# A nanobody against an MftR C-terminal domain-containing protein

The target is an MftR C-terminal domain-containing protein from Thermomonosporaceae, and the sequence shown may be just one domain of it. The binder is a nanobody of 126 residues. All structures and binding effects here are predicted by computation rather than measured in a laboratory.

Target sequence: MNDIKTRRLQARGRVPTAVHTALVDQLEQEIERKLLTPLSLLLDEGHAAGAVRLARRQLAADAQMWAAQLLGPDEELAVTLAHRLLAALYADGFEVPLSWWRTPLGRVIARRIGHPSADSVSRTVAGAMLGITRQGVQDLINRGKLARHPDGGVSVASVRERINRTWLQDSHEAAGCGH

Starting nanobody: QVQLVESGGGLVQAGGSLRLSCAASGRTFELYAIGWFRQAPGKEREIVGAIRGLAGTTYYADSVRGRVTISRDYAQNTVYLQMNSLKPEDTAVYYCAAPSKLFVKDYYRESSYSYWGQGTQVTVSS

Structure prediction before any mutation:
């Protein structure tokens, strides 16, 4: 029987480099587009330009660390960081296309938080969060694998639970065999 | 987990002023909306006002507009409700509340709030 430390190291070692790199790229691109570029457009040259350059350097380094934390084993750190990133990147409100849930950040948010603005979602949104079709969501509801919310939608808590169950299975399978 | 504790209630004469405090514990308190509600005897609980997280945008109910101000002290994790020109009809138990979700579209509606303080009594005498 593996101890908790051994299982954590094995699970940590199974996060693909491609997943980490893609998350870093997304964080850098979204921070640049939503925060740094607008700031650069508004500020005069000189000291303000130097401050923006310094911020870009620091955020490039920080994006590596943030991706590691978001994907890492410390749930409370990951959730805290995810909330701070969401608040910074979606200050005007959380409105995203369905395809956003397939992005590296969208997958992390769905796993760590679920949905940051709702307890209940449509089957279409639940499908995007799970990476399955709307009909696939209905099949899971019919089989008792996802729960309805009292308002008639799909329970976000049950969606998050299923995402996390699948993530743990993938982590254990990768750690446990050459399969 | 958010814990909320109101303070600053008491007895005040009509025309007076009072400042209520809502002390919050928990991570990322500064990111969440905080609402102020009140319930007078025999009445339904109603919104007084609310403040968004980092943006600090405020909402005030029509019955109190111009007489109240909501502000936030991020360093002390505290939200204030400053009430001026108090009237006897402002007599109520005042509550602060927080939602469970980071993003709340209708932060002025009671149904958006999940965590509630114990309440503090405000009594305005004639």
């Amino acid at each position: 029987m593996n101890d908790i430390k051994t299982r954590r190291l094995q699970a940590r070692g199974r996060v693909p480099t491609a997943v980490h790199t893609a998350l870093v790229d997304q964080l850098e691109q979204e921070i640049e587009r939503k925060l740094l570029t607008p700031l650069s457009l508004l500020l005069d040259e000189g000291h303000a330009a130097g401050a923006v350059r310094l911020a870009r350097r620091q955020l490039a380094a920080d994006a590596q660390m943030w991706a590691a934390q978001l994907l890492g084993p410390d749930e409370e750190l990951a959730v805290t960081l995810a909330h701070r990133l969401l608040a910074a990147l979606y200050a005007d409100g959380f409105e995203v296309p369905l395809s956003w849930w397939r992005t590296p950040l969208g997958r992390v948010i769905a796993r760590r938080i679920g949905h940051p603005s709702a307890d209940s979602v449509s089957r279409t949104v639940a499908g995007a969060m799970l990476g399955i079709t709307r009909q696939g969501v209905q099949d899971l509801i019919n089989r008792g694998k996802l729960a309805r919310h009292p308002d008639g939608g799909v329970s976000v808590a049950s969606v998050r639970e299923r995402i996390n169950r699948t993530w743990l299975q993938d982590s254990h399978e990768a750690a446990g065999c050459g399969h | 987990q958010v814990q909320l504790v109101e303070s600053g209630g008491g007895l005040v004469q009509a025309g007076g002023s009072l400042r209520l405090s809502c002390a919050a514990s928990g991570r990322t308190f500064e990111l969440y909306a905080i609402g102020w509600f009140r319930q007078a005897p025999g009445k339904e609980r109603e919104i007084v006002g609310a403040i968004r997280g980092l943006a600090g945008t405020t909402y005030y109910a029509d019955s109190v507009r111009g007489r109240v101000t909501i502000s936030r002290d991020y360093a002390q994790n505290t939200v204030y409700l400053q009430m001026n020109s108090l009237k006897p009809e402002d007599t109520a138990v005042y509550y602060c509340a927080a939602p469970s979700k980071l993003f709340v579209k209708d932060y002025y509606r009671e149904s958006s709030y999940s965590y509630w303080g114990q309440g503090t009594q405000v009594t305005v005498s004639s």

The site on the target combines a helical stretch from V79 to A87 with loops at Y90 to F94 and H115 to D119. Numbering is sequential along each chain and follows no antibody scheme. Every substitution is in the nanobody, and each step is compared with the parent sequence, the best design up to that point.

## CDR2 at the edge of the site

Step 1 makes R52->V and L54->P. R52 has no stable contact with the target, and L54 only grazes target A87. True or false: this pair strengthens predicted binding.

Result: True, predicted binding improves, and both substitutions enter the parent sequence. Neither new residue makes a lasting contact, so contacts do not explain the gain. Proline may help by stiffening the loop.

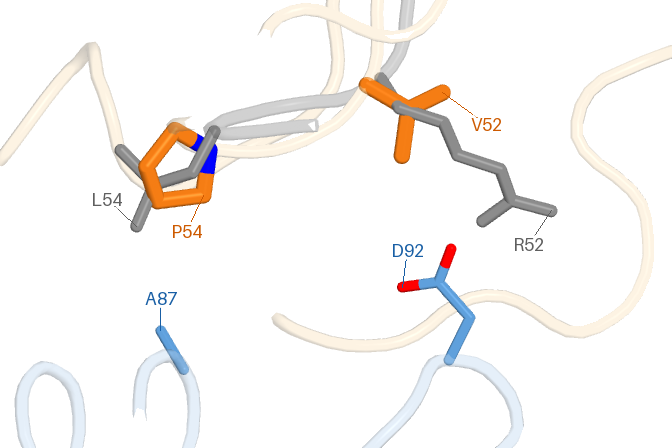
L54->P and R52->V near target A87 and D92, with old side chains in gray, new ones in orange and target residues in blue. Only one of the repeated predictions is pictured each time, with dashes for its possible hydrogen bonds; a bond that most other predictions lack is treated as absent in the text.

## CDR3 between the helix and the loops

Step 2 makes L102->Y. The leucine rests against target H83, L86 and A87, and its backbone hydrogen-bonds to that of target P116. Is this variant predicted to bind better or worse than the parent sequence?

Result: Much worse. No reliable binding pose emerges, and the parent sequence stays. The space probably suits a compact nonpolar side chain better than a long ring with a polar tip.

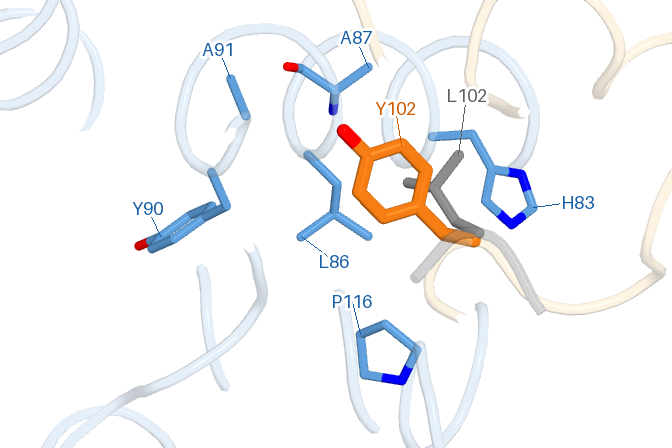
L102->Y with target H83, L86, A87 and P116.

Step 3 makes F103->L. The phenylalanine nestles among target L86, Y90, F94, P116 and S117, and also shares a backbone hydrogen bond with P116. Is the variant worse at binding in the model?

Result: Yes, far worse, with no dependable pose, so it is dropped. Leucine is hydrophobic too, but probably lacks the reach and flat face needed in a pocket lined with rings.

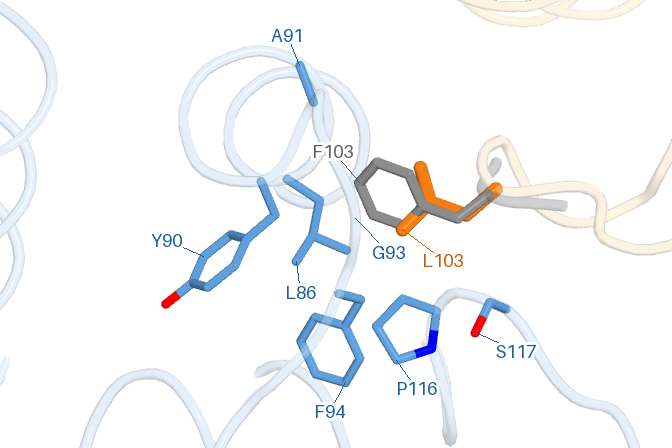
F103->L with target L86, Y90, F94 and P116.

Step 4 makes F103->W, putting a larger ring in place of the same pocket residue. Is this likely to hurt the interaction?

Result: No, predicted binding stays about the same, and the parent sequence is kept. Tryptophan adds contact with target G93 and a hydrogen bond to the target A91 backbone, but gives up target L86 and the backbone bond to P116. Nearby, binder Y32 and P54 gain packing on target A87, while L31 and Y32 lose contacts with target H83. The gains and losses appear to cancel.

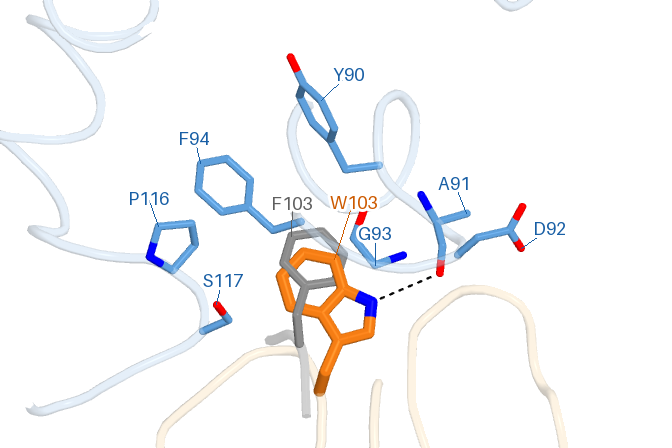
F103->W with target Y90, A91, G93, F94 and P116.

## CDR1 and the helix around target H83

Step 5 makes T28->I, E30->S and Y32->L. In the parent sequence, T28 brushes target T80, E30 has no lasting contact, and Y32 hydrogen-bonds to target H83. True or false: these substitutions strengthen predicted binding.

Result: False; predicted binding gets much weaker, and none is kept. I28 lies against target H83 and binder P54 reaches target A87 and A91, but S30 and L32 make no stable contact. Losing the ring at 32 is a plausible cause, though the other substitutions may contribute.

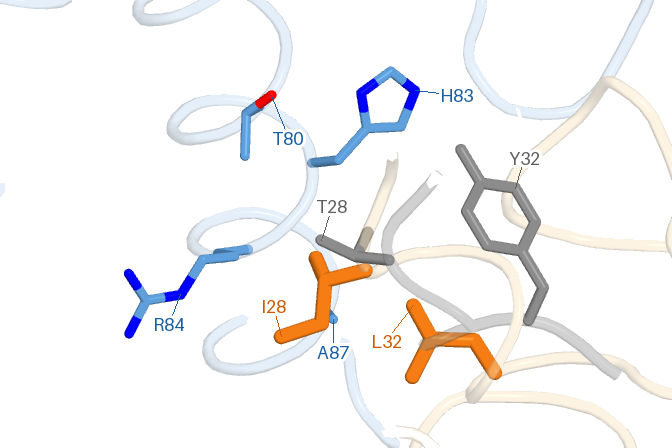
T28->I and Y32->L with target T80, H83, R84 and A87.

Step 6 makes Y32->L and V52->R. Y32 holds the hydrogen bond to target H83, while V52 has no regular partner. Would the predictions place this variant above or below the parent sequence?

Result: Below; predicted binding drops, and the variant is set aside. Neither new side chain engages the target, although binder T28 now meets target H83. The two weaker variants that share L32 suggest that leucine is a poor replacement for the ring, without isolating it.

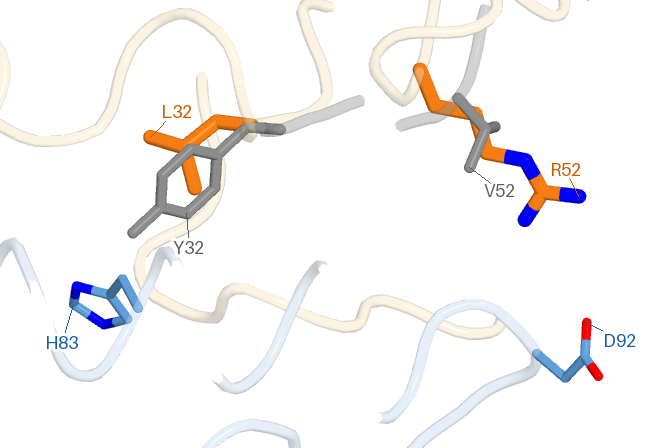
Y32->L and V52->R with target H83 and D92.

## Aromatic side chains in CDR3 and CDR1

Step 7 makes F103->L and Y107->F. F103 fills the pocket by target Y90 and F94, and Y107 makes no persistent contact. Is this variant predicted to be worse at binding?

Result: Yes, far worse. It has no trustworthy pose and is discarded. F103->L does this alone in step 3, so Y107->F offers no rescue, and its own effect is unknown.

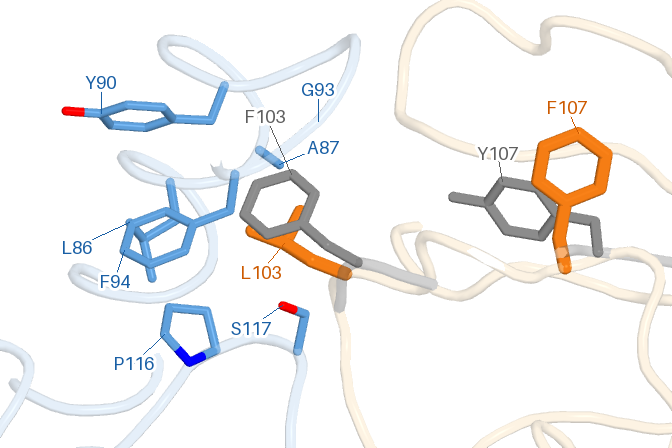
F103->L and Y107->F with target L86, Y90, F94 and P116.

Step 8 makes Y32->F, F103->Y and S114->A. Y32 hydrogen-bonds to target H83, F103 occupies the pocket, and S114 has no steady partner. Are these substitutions likely to hurt the interaction?

Result: No, they are predicted to help, and all three join the parent sequence. F32 packs against target H83, so a hydrogen bond from this position seems dispensable. Y103 keeps most of the pocket contacts, adds target G93, and hydrogen-bonds to the backbone of target L86 and Y90. A114 remains out of contact. A hydroxyl that finds backbone partners can offset the cost of its burial, but no single substitution can be credited here.

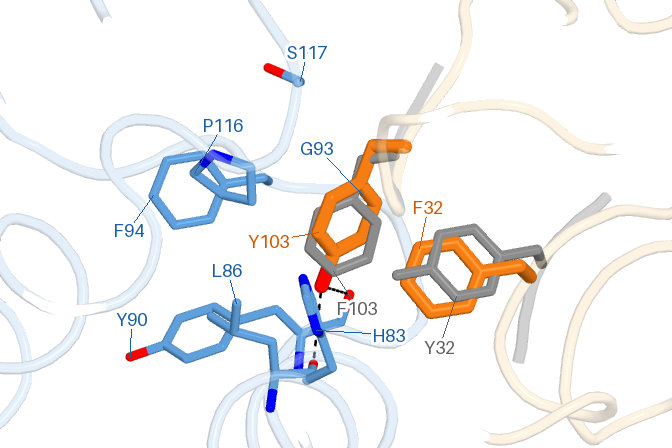
F103->Y and Y32->F with target H83, L86, Y90 and F94.

## Side chains facing the target helix

Step 9 makes L31->V. The leucine lies against target H83 and R84. True or false: valine strengthens predicted binding.

Result: False; predicted binding gets weaker, and L31 stays. V31 has no stable contact, and binder F32 loses target H83, while binder P54 and A55 gain contacts with target A91. In this parent sequence, the shorter side chain seems to loosen CDR1 from the helix.

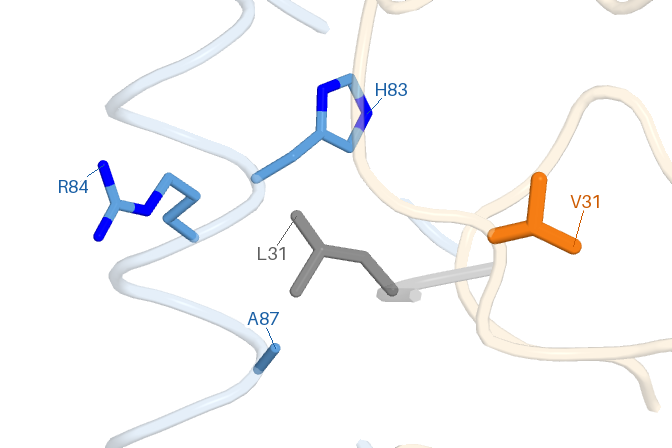
L31->V with target H83, R84 and A87.

Step 10 makes T28->A and L102->K. T28 now hydrogen-bonds to target R84, and L102 packs against target H83, L86 and A87. Is this variant expected to bind better or worse?

Result: Much worse; the model finds no convincing pose, and neither substitution is kept. Burying a lysine charge in a largely nonpolar space is the likely problem, though the lost threonine hydroxyl may also matter.

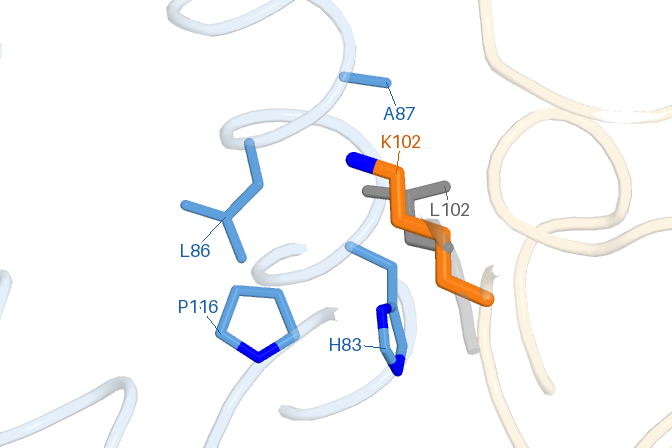
L102->K with target H83, L86, A87 and P116.

Step 11 makes L31->S, F32->M and L102->E. All three original residues touch target H83, with L31 also on target R84 and L102 on target L86 and A87. Is the variant worse at binding in the model?

Result: Yes, far worse, without a reliable pose, and the parent sequence stands. Much of the nonpolar cover on the helix is changed at once, so the cause cannot be singled out. Together with steps 2 and 10, this suggests that position 102 dislikes polar ends, charged or not.

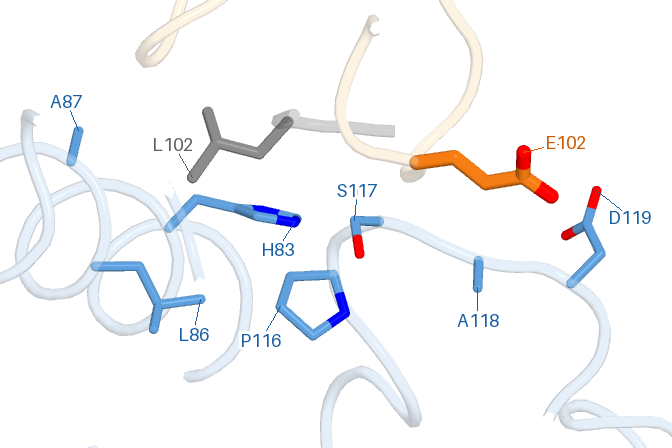
L102->E, laid onto the earlier design's pose, with target H83, L86, A87 and P116.

Step 12 makes E30->K and L31->I. E30 only skims target R84, while L31 rests on target H83 and R84. Is this pair likely to hurt the interaction?

Result: Yes, predicted binding falls sharply, and the pair is dropped. Neither new residue holds a contact, and binder F32 shifts from target H83 to A87. Binder R27 gains a salt bridge with target E76, apparently too little to compensate. Lysine may be repelled by target R84, and isoleucine, which branches near the backbone as valine does, may fit poorly in this parent sequence.

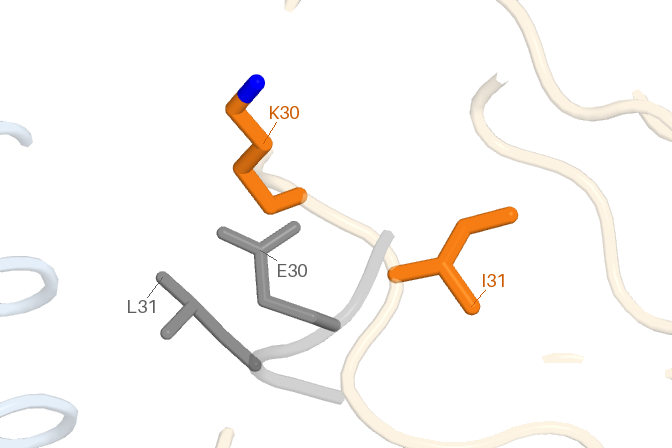
L31->I and E30->K, with the old binder laid onto the new pose and no target residue close enough to be drawn.

## Polar contacts with the target loops

Step 13 makes K101->R and Y103->F. K101 runs along target P116 to D119, hydrogen-bonds to the backbone of target H115 and A118, and forms a salt bridge with D119. Y103 sits in the pocket, bonded to the backbone of target L86 and Y90. True or false: this pair strengthens predicted binding.

Result: False; predicted binding is essentially unchanged, and the parent sequence is retained. R101 keeps the salt bridge and bonds to the target S117 backbone instead. F103 fills the pocket without the hydroxyl's bonds. Unless the two effects offset each other, the positive charge and the ring seem to matter more than these details.

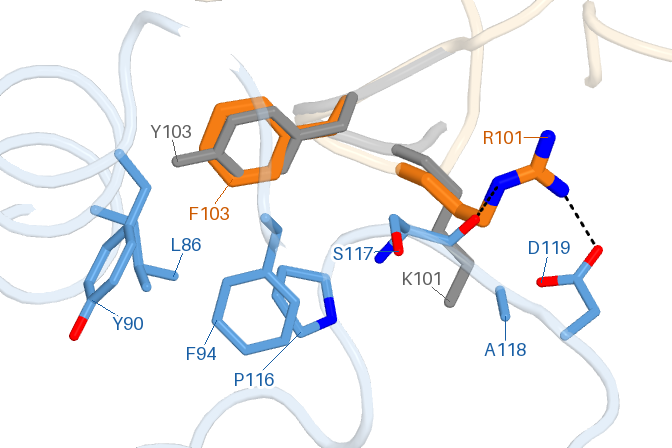
Y103->F and K101->R with target Y90, F94, S117 and D119.

Step 14 makes E30->D, F32->Y and Y103->L. E30 lightly touches target R84, F32 lies on target H83, and Y103 fills the pocket by target Y90 and F94. Is this variant predicted to bind better or worse?

Result: Much worse, with no credible pose, so it is not carried forward. The CDR1 substitutions are conservative, which makes leucine at 103 the likeliest cause, as in steps 3 and 7.

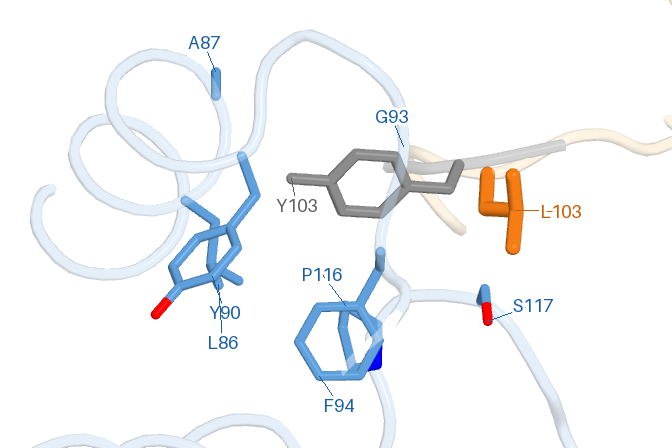
Y103->L, laid onto the earlier design's pose, with target L86, Y90, F94 and P116.

## CDR1 and CDR2 on either side of CDR3

Step 15 makes L31->V, V52->R and A55->G. L31 touches target H83 and R84, while V52 and A55 have no lasting contacts. Is this variant predicted to be worse at binding?

Result: No, it is predicted to be better and becomes the parent sequence. V31 now packs against target H83, R84 and A87, and R52 hydrogen-bonds to the target D92 backbone. G55 grazes target A91, and binder P54 settles against it. V31 and R52 lack these contacts in steps 9 and 6, so their value seems to depend on the surrounding sequence. Glycine may let CDR2 sit closer, but it is not tested alone.

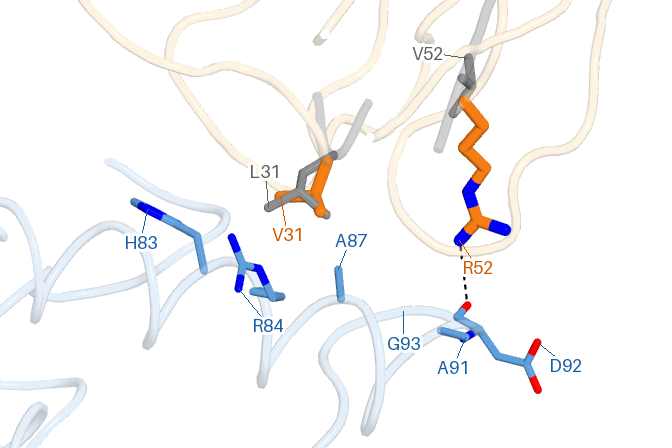
L31->V and V52->R with target H83, R84, A87 and D92.

Step 16 makes F32->P, R52->S and K101->L. F32 covers target H83, R52 bonds to the target D92 backbone, and K101 grips the target loop from H115 to D119. Are these substitutions likely to hurt the interaction?

Result: Yes, predicted binding suffers badly, no dependable pose remains, and all are rejected. Leucine cannot form the salt bridge, serine lacks arginine's reach, and proline removes the aromatic ring and may distort CDR1. Any of these could contribute.

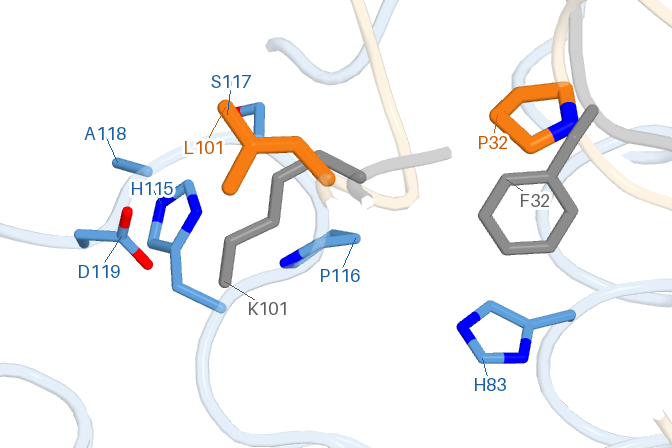
K101->L and F32->P, laid onto the earlier design's pose, with target H83, H115, A118 and D119.

Step 17 makes G26->N in CDR1, where the glycine has no stable contact with the target. True or false: asparagine strengthens predicted binding.

Result: True, predicted binding improves, and the substitution is kept. N26 only brushes target T80. Binder T28 gains packing on target H83, but L102 loses target A87 and R27 approaches the like charge of target R84. These mixed changes do not clearly explain the gain, which may come from a subtly reshaped CDR1.

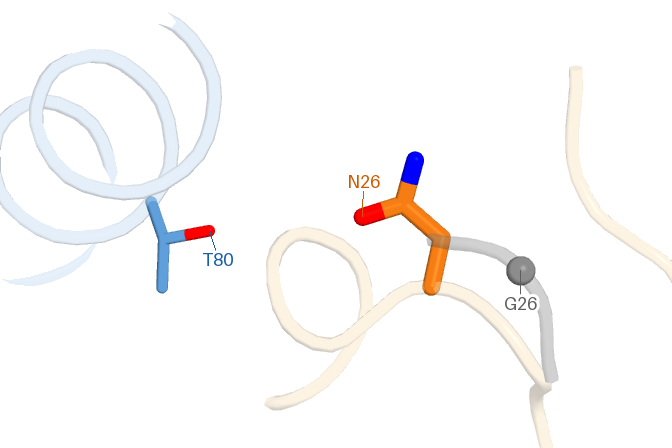
G26->N near target T80, with the old binder laid onto the new pose.

## The whole interface

The design from step 17 is the best overall. It is predicted to bind far better than the starting nanobody, and its modelled interface is a confident one. It carries G26->N, L31->V, Y32->F, L54->P, A55->G, F103->Y and S114->A, with position 52 back at arginine.

Final nanobody: QVQLVESGGGLVQAGGSLRLSCAASNRTFEVFAIGWFRQAPGKEREIVGAIRGPGGTTYYADSVRGRVTISRDYAQNTVYLQMNSLKPEDTAVYYCAAPSKLYVKDYYRESSYAYWGQGTQVTVSS

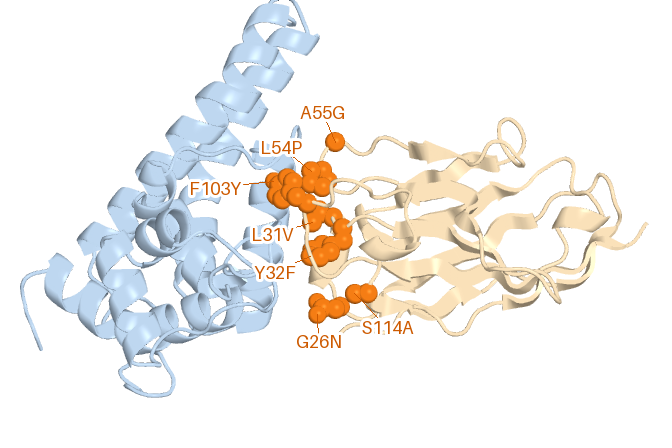
The whole final complex, with the target in pale blue, the binder in pale orange and side chains that differ from the start as orange spheres.

## What this target wants from a binder

The predictions favor a CDR3 anchor at binder positions 101 to 103. Position 101 suits lysine, or apparently arginine, paired with target D119. Position 102 suits leucine against target H83 and L86. Position 103 calls for an aromatic ring beside target Y90, F94 and P116, with phenylalanine, tyrosine and tryptophan all accommodated.

Around that anchor, the predictions favor CDR1 covering target H83, with a ring at 32 and leucine or valine at 31, depending on the rest of the sequence. In the final model, binder T28 hydrogen-bonds to target T80 and E30 pairs with target R84, while N26 helps for less obvious reasons. In CDR2, P54 rests on target A87 and A91, and R52 bonds to the backbone of target A91 and D92.

The predictions argue most clearly against leucine at 103 and tyrosine at 102. From combined substitutions, they also caution against a charge at 102, a nonaromatic residue at 32, lysine at 30 and the loss of the positive charge at 101.